The target was a bacterial biotin carboxyl carrier domain-containing protein, of which this sequence may be a single domain: MVGTFYRRPAPDRPPFVEIGQDVGPDDAVCLVEVMKLFNTIVAGQAGRIVEICVEDATPVAVGQVLVRIDPAD

The starting binder was a nanobody of 120 residues: EVQLVESGGGLVQPGGSLRLSCTTSTSILDIDLLGWYRQAPGKQRELVASITLGGVTNYADSMKGRFTISRDNARNTVFLEMNNLTTEDTAVYYCNAEIHANYYIVLDYWGQGTQVTVSS

Modelled complex:
Amino acid sequence: MVGTFYRRPAPDRPPFVEIGQDVGPDDAVCLVEVMKLFNTIVAGQAGRIVEICVEDATPVAVGQVLVRIDPAD
Amino acid sequence: EVQLVESGGGLVQPGGSLRLSCTTSTSILDIDLLGWYRQAPGKQRELVASITLGGVTNYADSMKGRFTISRDNARNTVFLEMNNLTTEDTAVYYCNAEIHANYYIVLDYWGQGTQVTVSS
Repeated sequence: MVGTFYRRPAPDRPPFVEIGQDVGPDDAVCLVEVMKLFNTIVAGQAGRIVEICVEDATPVAVGQVLVRIDPAD
Repeated sequence: EVQLVESGGGLVQPGGSLRLSCTTSTSILDIDLLGWYRQAPGKQRELVASITLGGVTNYADSMKGRFTISRDNARNTVFLEMNNLTTEDTAVYYCNAEIHANYYIVLDYWGQGTQVTVSS
């Protein structure tokens, strides 16, 4: 299954996160659209964003790593 | 939280061998991917080898079959056996653990690294 990765909630809005930003477990980090259904992806763990692995508006596979986080203690 | 402790680095002559160990604070059965990376001065950190929970290994092409990653689940340890070392293998070697927070988000845990120096 293939979806589309988005860094921002809408084209005229800022990105959810930037590299170096601290996030909590429930903070949104990106959207993935699959078959016109938009899923907000949360960090899942407190930490710091260290990599955003794909460009905005890029096709991605299910389970493809999109964001890497260095976890907080 | 996952803590990783590397050991086994040191000074070795060209053509020599070293075995690196990485001991984890949690069961390695709970870690999706274990790996070794290295970083030489002035270069970017690069993958050396990785091993999945199921034992599937992956090696960077530049290792040319000289390196072997393995795991000991009972001792919560991952190893890197390095053979036929050259001066180009001189670097700090880091242990890495990847745990998926969800489908798309990976948590990366890193050790502090162990120095490997290959010199005459």

Residues are numbered sequentially along each chain, not by an antibody scheme. All structures and binding changes described here came from computation, and none was observed in an experiment.

The site centred on target residues V65 to P71, with V32, I41 to Q45 and their neighbours alongside. The nanobody met it almost entirely through CDR3. Binder Y104, V106 and D108 formed backbone hydrogen bonds with target L66, V67 and I69, much as adjacent strands pair in a β-sheet. The side chains of binder residues 104 to 107 and 109 rested on a largely nonpolar surface, while binder E98 and D108 formed salt bridges with target R68. Each trial made one replacement in the working design, the best obtained up to that point.

Trial 1 made the replacement A101Q in CDR3, and predicted binding was about the same. The alanine had only grazed target A43 and G44, whereas the glutamine hydrogen-bonded to their backbone and lay against G44. Binder Y103 also gained contact with target G63, but binder N102 lost its hydrogen bond to the backbone of target V42. Gains and loss may have cancelled, and A101 was retained.

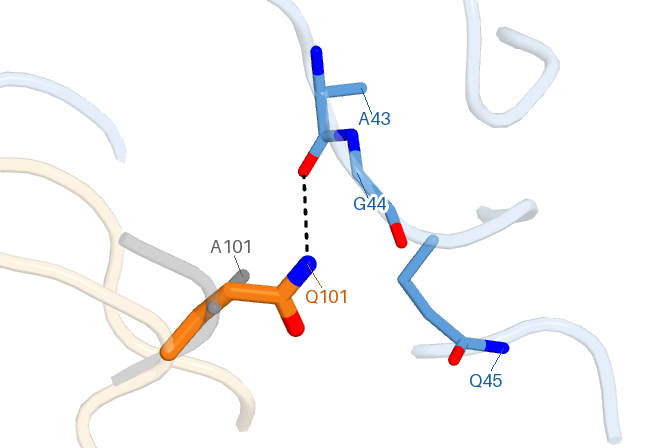
A101Q beside target A43, G44 and Q45, with the old side chain in gray, the new one in orange and the target's residues in blue. Only one of the repeated predictions is pictured each time, with dashes for its possible hydrogen bonds; the text counts only contacts that most of the models share.

In trial 2, Y104L gave a far poorer predicted binder. The tyrosine had rested on target V32, I41 and L66 while its backbone paired with L66 and V67. With leucine, the complex could not be placed reliably, so there were no new contacts to compare. Leucine is nonpolar but shorter, and it may have been unable to cover the same patch. The tyrosine stayed.

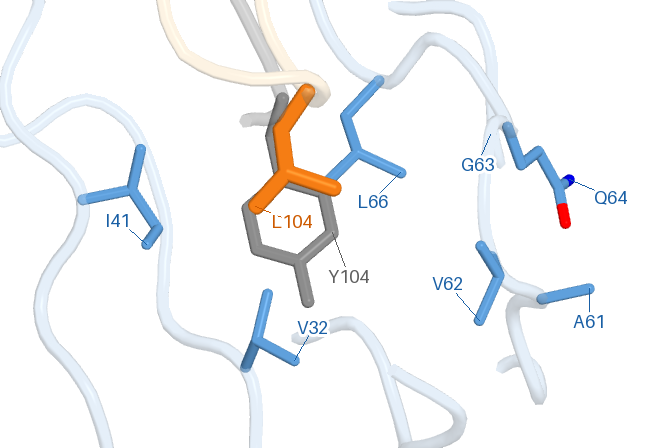
Y104L among target V32, I41, A61 to Q64 and L66.

Trial 3 introduced H100R, also in CDR3, and produced an equivalent predicted binder. The histidine had made only marginal contact with target V65. The longer arginine reached the backbone of target G63 and hydrogen-bonded to it. A bond made by a flexible side chain at the rim of an interface competes with water, which may be why it brought no benefit. The replacement was not adopted.

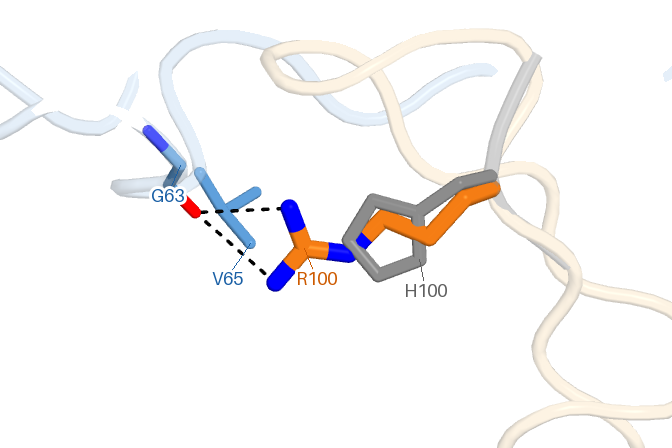
H100R with target G63 and V65.

With I105E, in trial 4, the design became a much poorer predicted binder. The isoleucine had sat against target I41, V67 and I69, an entirely hydrocarbon set of side chains. No dependable binding geometry emerged for the glutamate variant. The likely difficulty was that a carboxylate here would have to shed its water without finding a polar partner. I105 was kept.

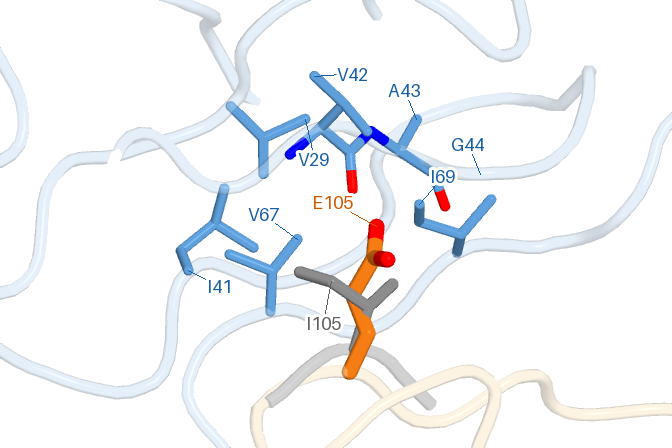
I105E near target V29, I41 to G44, V67 and I69.

Trial 5 tested N102L, which was a poorer predicted binder. The asparagine had hydrogen-bonded to the backbone of target V42. Leucine is of similar size but has no polar group on its side chain, and the variant's position on the target was uncertain. This suggested that the bond helped to locate this part of CDR3, and the asparagine remained.

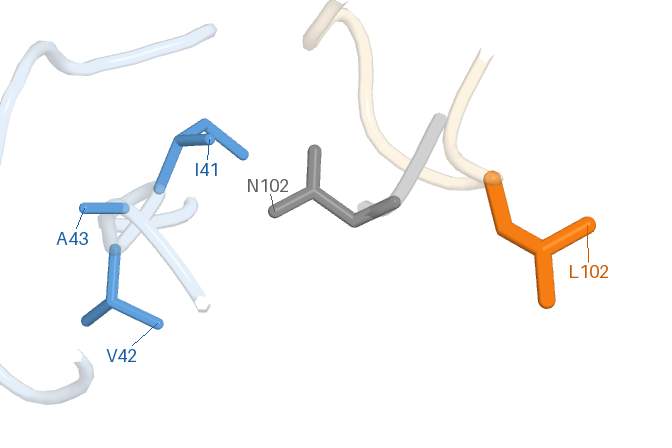
N102L alongside target I41, V42 and A43.

The replacement in trial 6 was Y103T, and it yielded a better predicted binder. Tyrosine and threonine alike only brushed target G63 and Q64, so the contacts did not explain the gain. One possibility is that threonine, which branches at its β-carbon and favors an extended backbone, helped to shape the loop just ahead of the paired segment. T103 was carried into the working design.

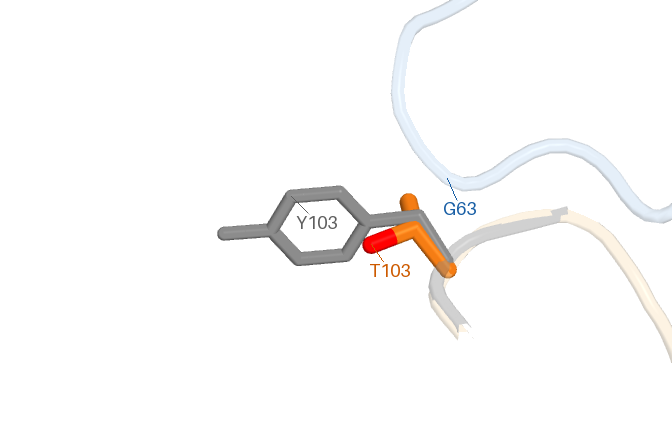
Y103T next to target G63.

Trial 7 moved to CDR1 with D30S, and the variant was neither a better nor a poorer predicted binder. Neither side chain had any lasting contact with the target, so removing the charge apparently mattered little. A new contact between binder E1, in the framework, and target D73 brought no evident advantage. The working design kept D30.

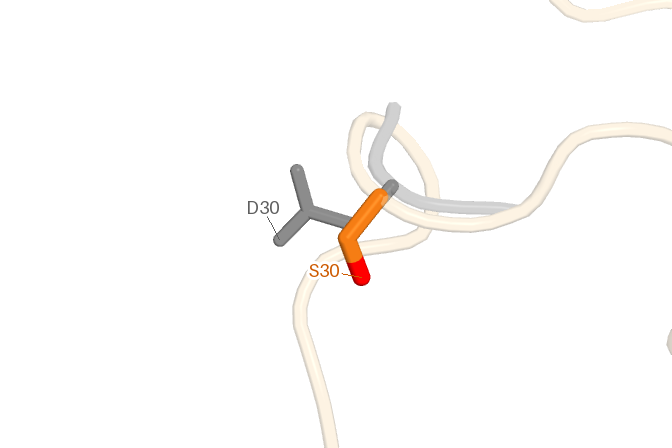
D30S, with no target residue close enough to be drawn.

In trial 8, L107E made the design a poorer predicted binder. The leucine had lain against target Q45, I69 and P71. The glutamate still touched Q45 and P71 but no longer met I69. Binder D108 was also no longer close to the like charge of target D70, yet any relief from that was insufficient. Exchanging a nonpolar contact for a charged group was the probable cost, and L107 stayed.

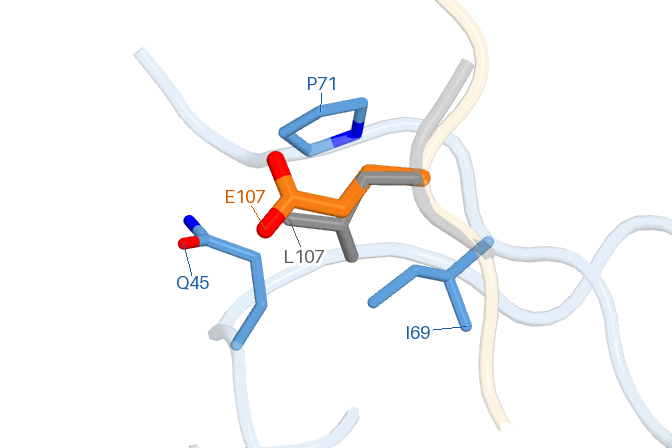
L107E with target Q45, I69 and P71.

Trial 9 made the replacement D108V, and the result was a far better predicted binder. The aspartate had formed a salt bridge with target R68, but it had also lain near the negative charge of target D70. Valine gave up the salt bridge, rested against R68 instead and preserved the backbone bonding to target I69.

Several effects may have contributed. The repulsion from D70 was gone, an arginine offers a hydrocarbon stem for nonpolar contact, and valine is well suited to a β-strand. Target R68 also still had binder E98 as a charged partner. A salt bridge therefore has to be judged together with the charges around it. V108 joined T103 in the working design.

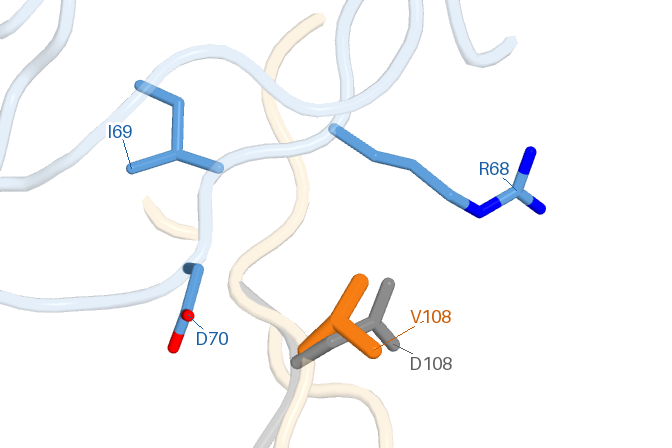
D108V beside target R68, I69 and D70.

Trial 10 examined Y104M, a much poorer predicted binder. In the working design the tyrosine now touched target V62 as well as V32, I41 and L66. Methionine preserved the backbone pairing and the contacts with I41 and L66, but reached neither V32 nor V62. Elsewhere, binder A101, N102 and I105 lost their contacts with target G44, V42 and V29, respectively. A slender, flexible chain seemed no substitute for a broad ring, and Y104 was retained.

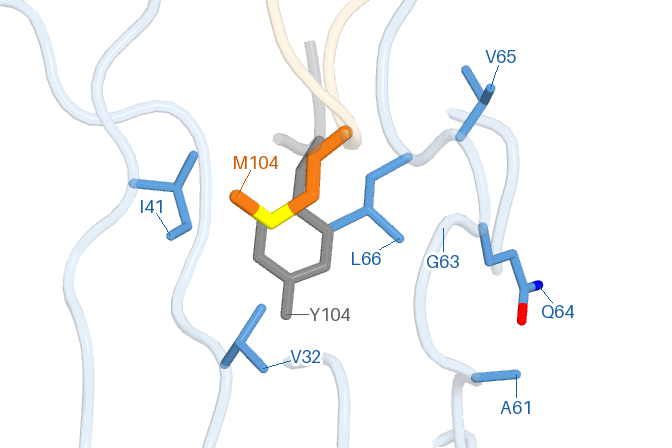
Y104M with target V32, I41, A61 and G63 to L66.

Replacement I105L, in trial 11, left the design a far poorer predicted binder. The isoleucine had been in contact with target V29, I41, V67 and I69. Leucine exchanged the contact with I69 for one with target A43, and binder A101 and N102 lost their hold on target G44 and V42. The two side chains are isomers, differing in where they branch. Taken with the glutamate result, this implied that the pocket called for a particular shape as well as nonpolar character. The replacement was rejected.

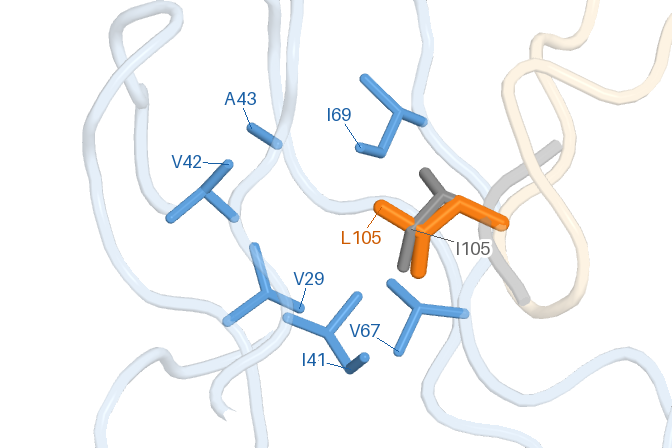
I105L among target V29, I41 to A43, V67 and I69.

In trial 12, T103G produced a much poorer predicted binder. The threonine had merely skimmed target V62, G63 and Q64, and glycine still skimmed the latter two. The clearer changes were nearby, where binder A101 parted from target G44, N102 lost its bond to target V42, and Y104 left target V62. Glycine allows the backbone great freedom, so this result and the earlier gain over tyrosine were both consistent with a role for position 103 in setting the loop's shape. T103 remained.

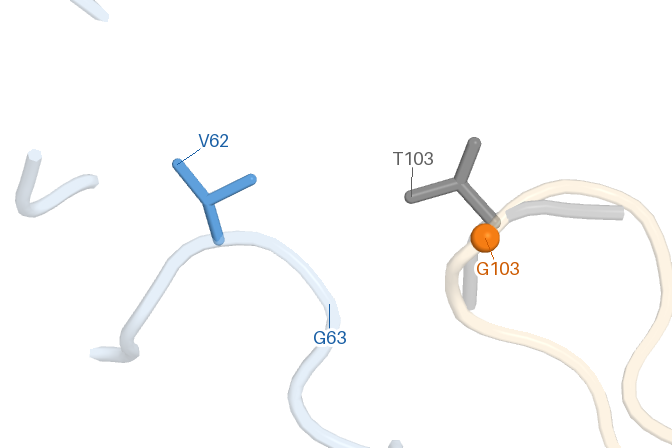
T103G near target V62 and G63.

Trial 13 repeated Y104L, now in the presence of T103 and V108, and it was again a far poorer predicted binder. The tyrosine's contacts with target V32, I41, V62 and L66 gave way to a complex with no trustworthy arrangement. Improvements elsewhere in CDR3 had evidently not made the ring dispensable, and the working design was unchanged.

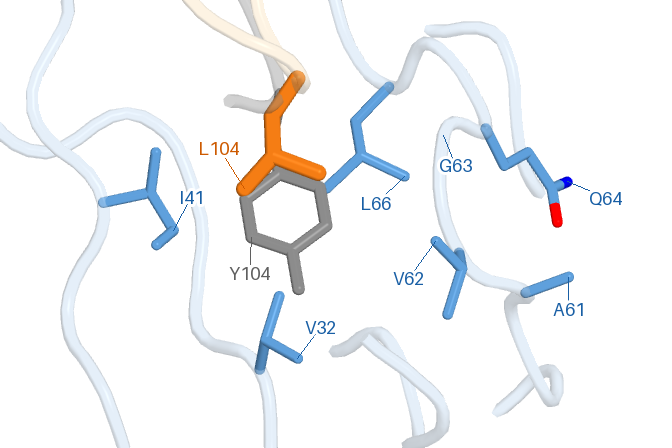
Y104L in the later design, with target V32, I41, A61 to Q64 and L66.

The design carrying V106F, in trial 14, was a much poorer predicted binder. Like valine, phenylalanine lay against target V65 and R68 and paired through its backbone with target V67 and I69. Binder E98 gained close packing with R68, but binder A101 lost target G44 and I105 lost target V29. The local contacts did not account for so large a drop, although the bulky ring may have shifted the neighbouring residues. V106 was kept.

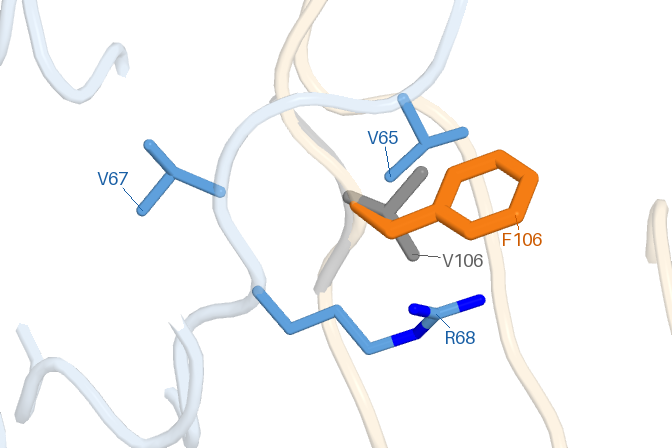
V106F with target V65, V67 and R68.

Trial 15 introduced Y109W and gave a poorer predicted binder. Both aromatic side chains rested on target P71, a common pairing for proline. The larger tryptophan found no additional partner, and the contacts offered no reason for the decline. The tyrosine stayed.

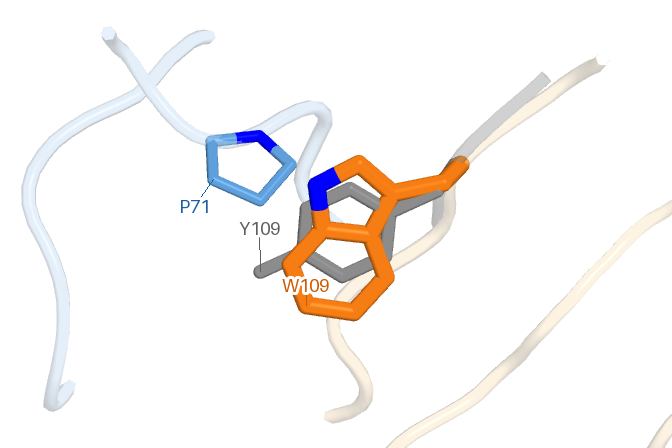
Y109W against target P71.

In trial 16, E98D likewise made a poorer predicted binder. Glutamate and aspartate each formed a salt bridge with target R68, so the loss was not apparent from the contacts. Aspartate is shorter by a methylene group and may have reached the arginine with less favorable geometry. E98 was retained.

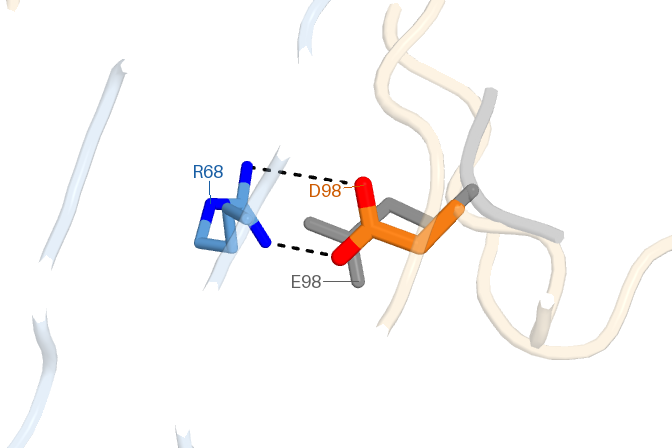
E98D with target R68.

Trial 17 tested Y104R, and the variant was a far poorer predicted binder. Arginine maintained the backbone pairing, touched target L66 and added a hydrogen bond to the backbone of target A61. It gave up the tyrosine's contacts with target V32, I41 and V62, and binder A101, N102 and I105 lost the same contacts as with methionine. Neither leucine, methionine nor arginine had stood in for tyrosine, which pointed to a need for its broad aromatic surface. Y104 remained in place.

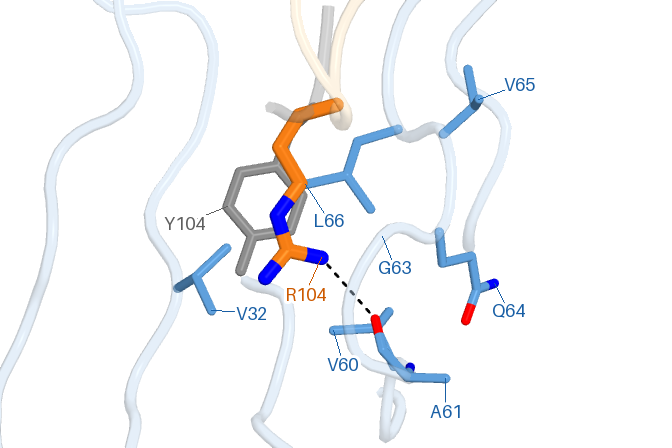
Y104R near target V32, V60, A61 and G63 to L66.

With N102Y, trial 18 yielded a poorer predicted binder. The asparagine's hydrogen bond to the backbone of target V42 was exchanged for one to target G44, against which the new ring also lay. Binder Y104 gained contact with target G63, but A101 lost G44 and I105 lost target V29. Since leucine had also fared worse, the position seemed to favor a small polar side chain able to bond to V42 in particular. N102 was kept.

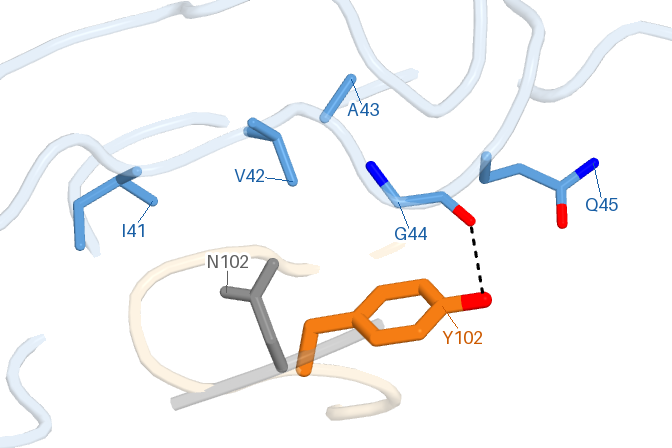
N102Y alongside target I41 to Q45.

The best design overall carried Y103T and D108V. It was a far better predicted binder than the starting nanobody, although confidence in its modelled interface was only moderate.

Its sequence was: EVQLVESGGGLVQPGGSLRLSCTTSTSILDIDLLGWYRQAPGKQRELVASITLGGVTNYADSMKGRFTISRDNARNTVFLEMNNLTTEDTAVYYCNAEIHANTYIVLVYWGQGTQVTVSS

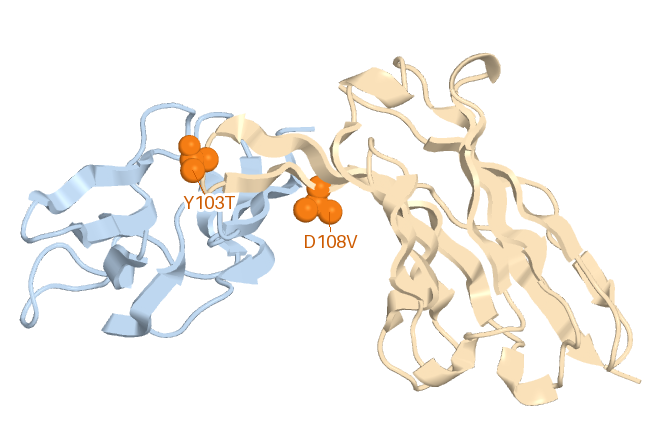
The whole final complex, with the target in pale blue, the binder in pale orange and the side chains that differ from the start as orange spheres.

Against this target, the predictions favored an extended CDR3 whose backbone at positions 104, 106 and 108 paired with target L66, V67 and I69, and whose side chains fitted the surface closely. They favored tyrosine at binder position 104 over target V32, I41, V62 and L66, and isoleucine at 105 among target V29, I41, V67 and I69. Compact valines suited 106 and 108 beside target R68, while leucine at 107 and tyrosine at 109 covered the region of target P71. The preferred polar contacts were glutamate at 98 to target R68 and asparagine at 102 to the backbone of target V42. Threonine was preferred at 103, perhaps for its effect on the loop.

The predictions disfavored negative charge at binder positions 105 and 107 or at 108 near target D70, glycine at 103, larger side chains at 102, 106 and 109, and the loss of the ring at 104. Extra hydrogen bonds from positions 100 and 101 brought no predicted gain, and even the conservative exchanges at 98 and 105 weakened predicted binding.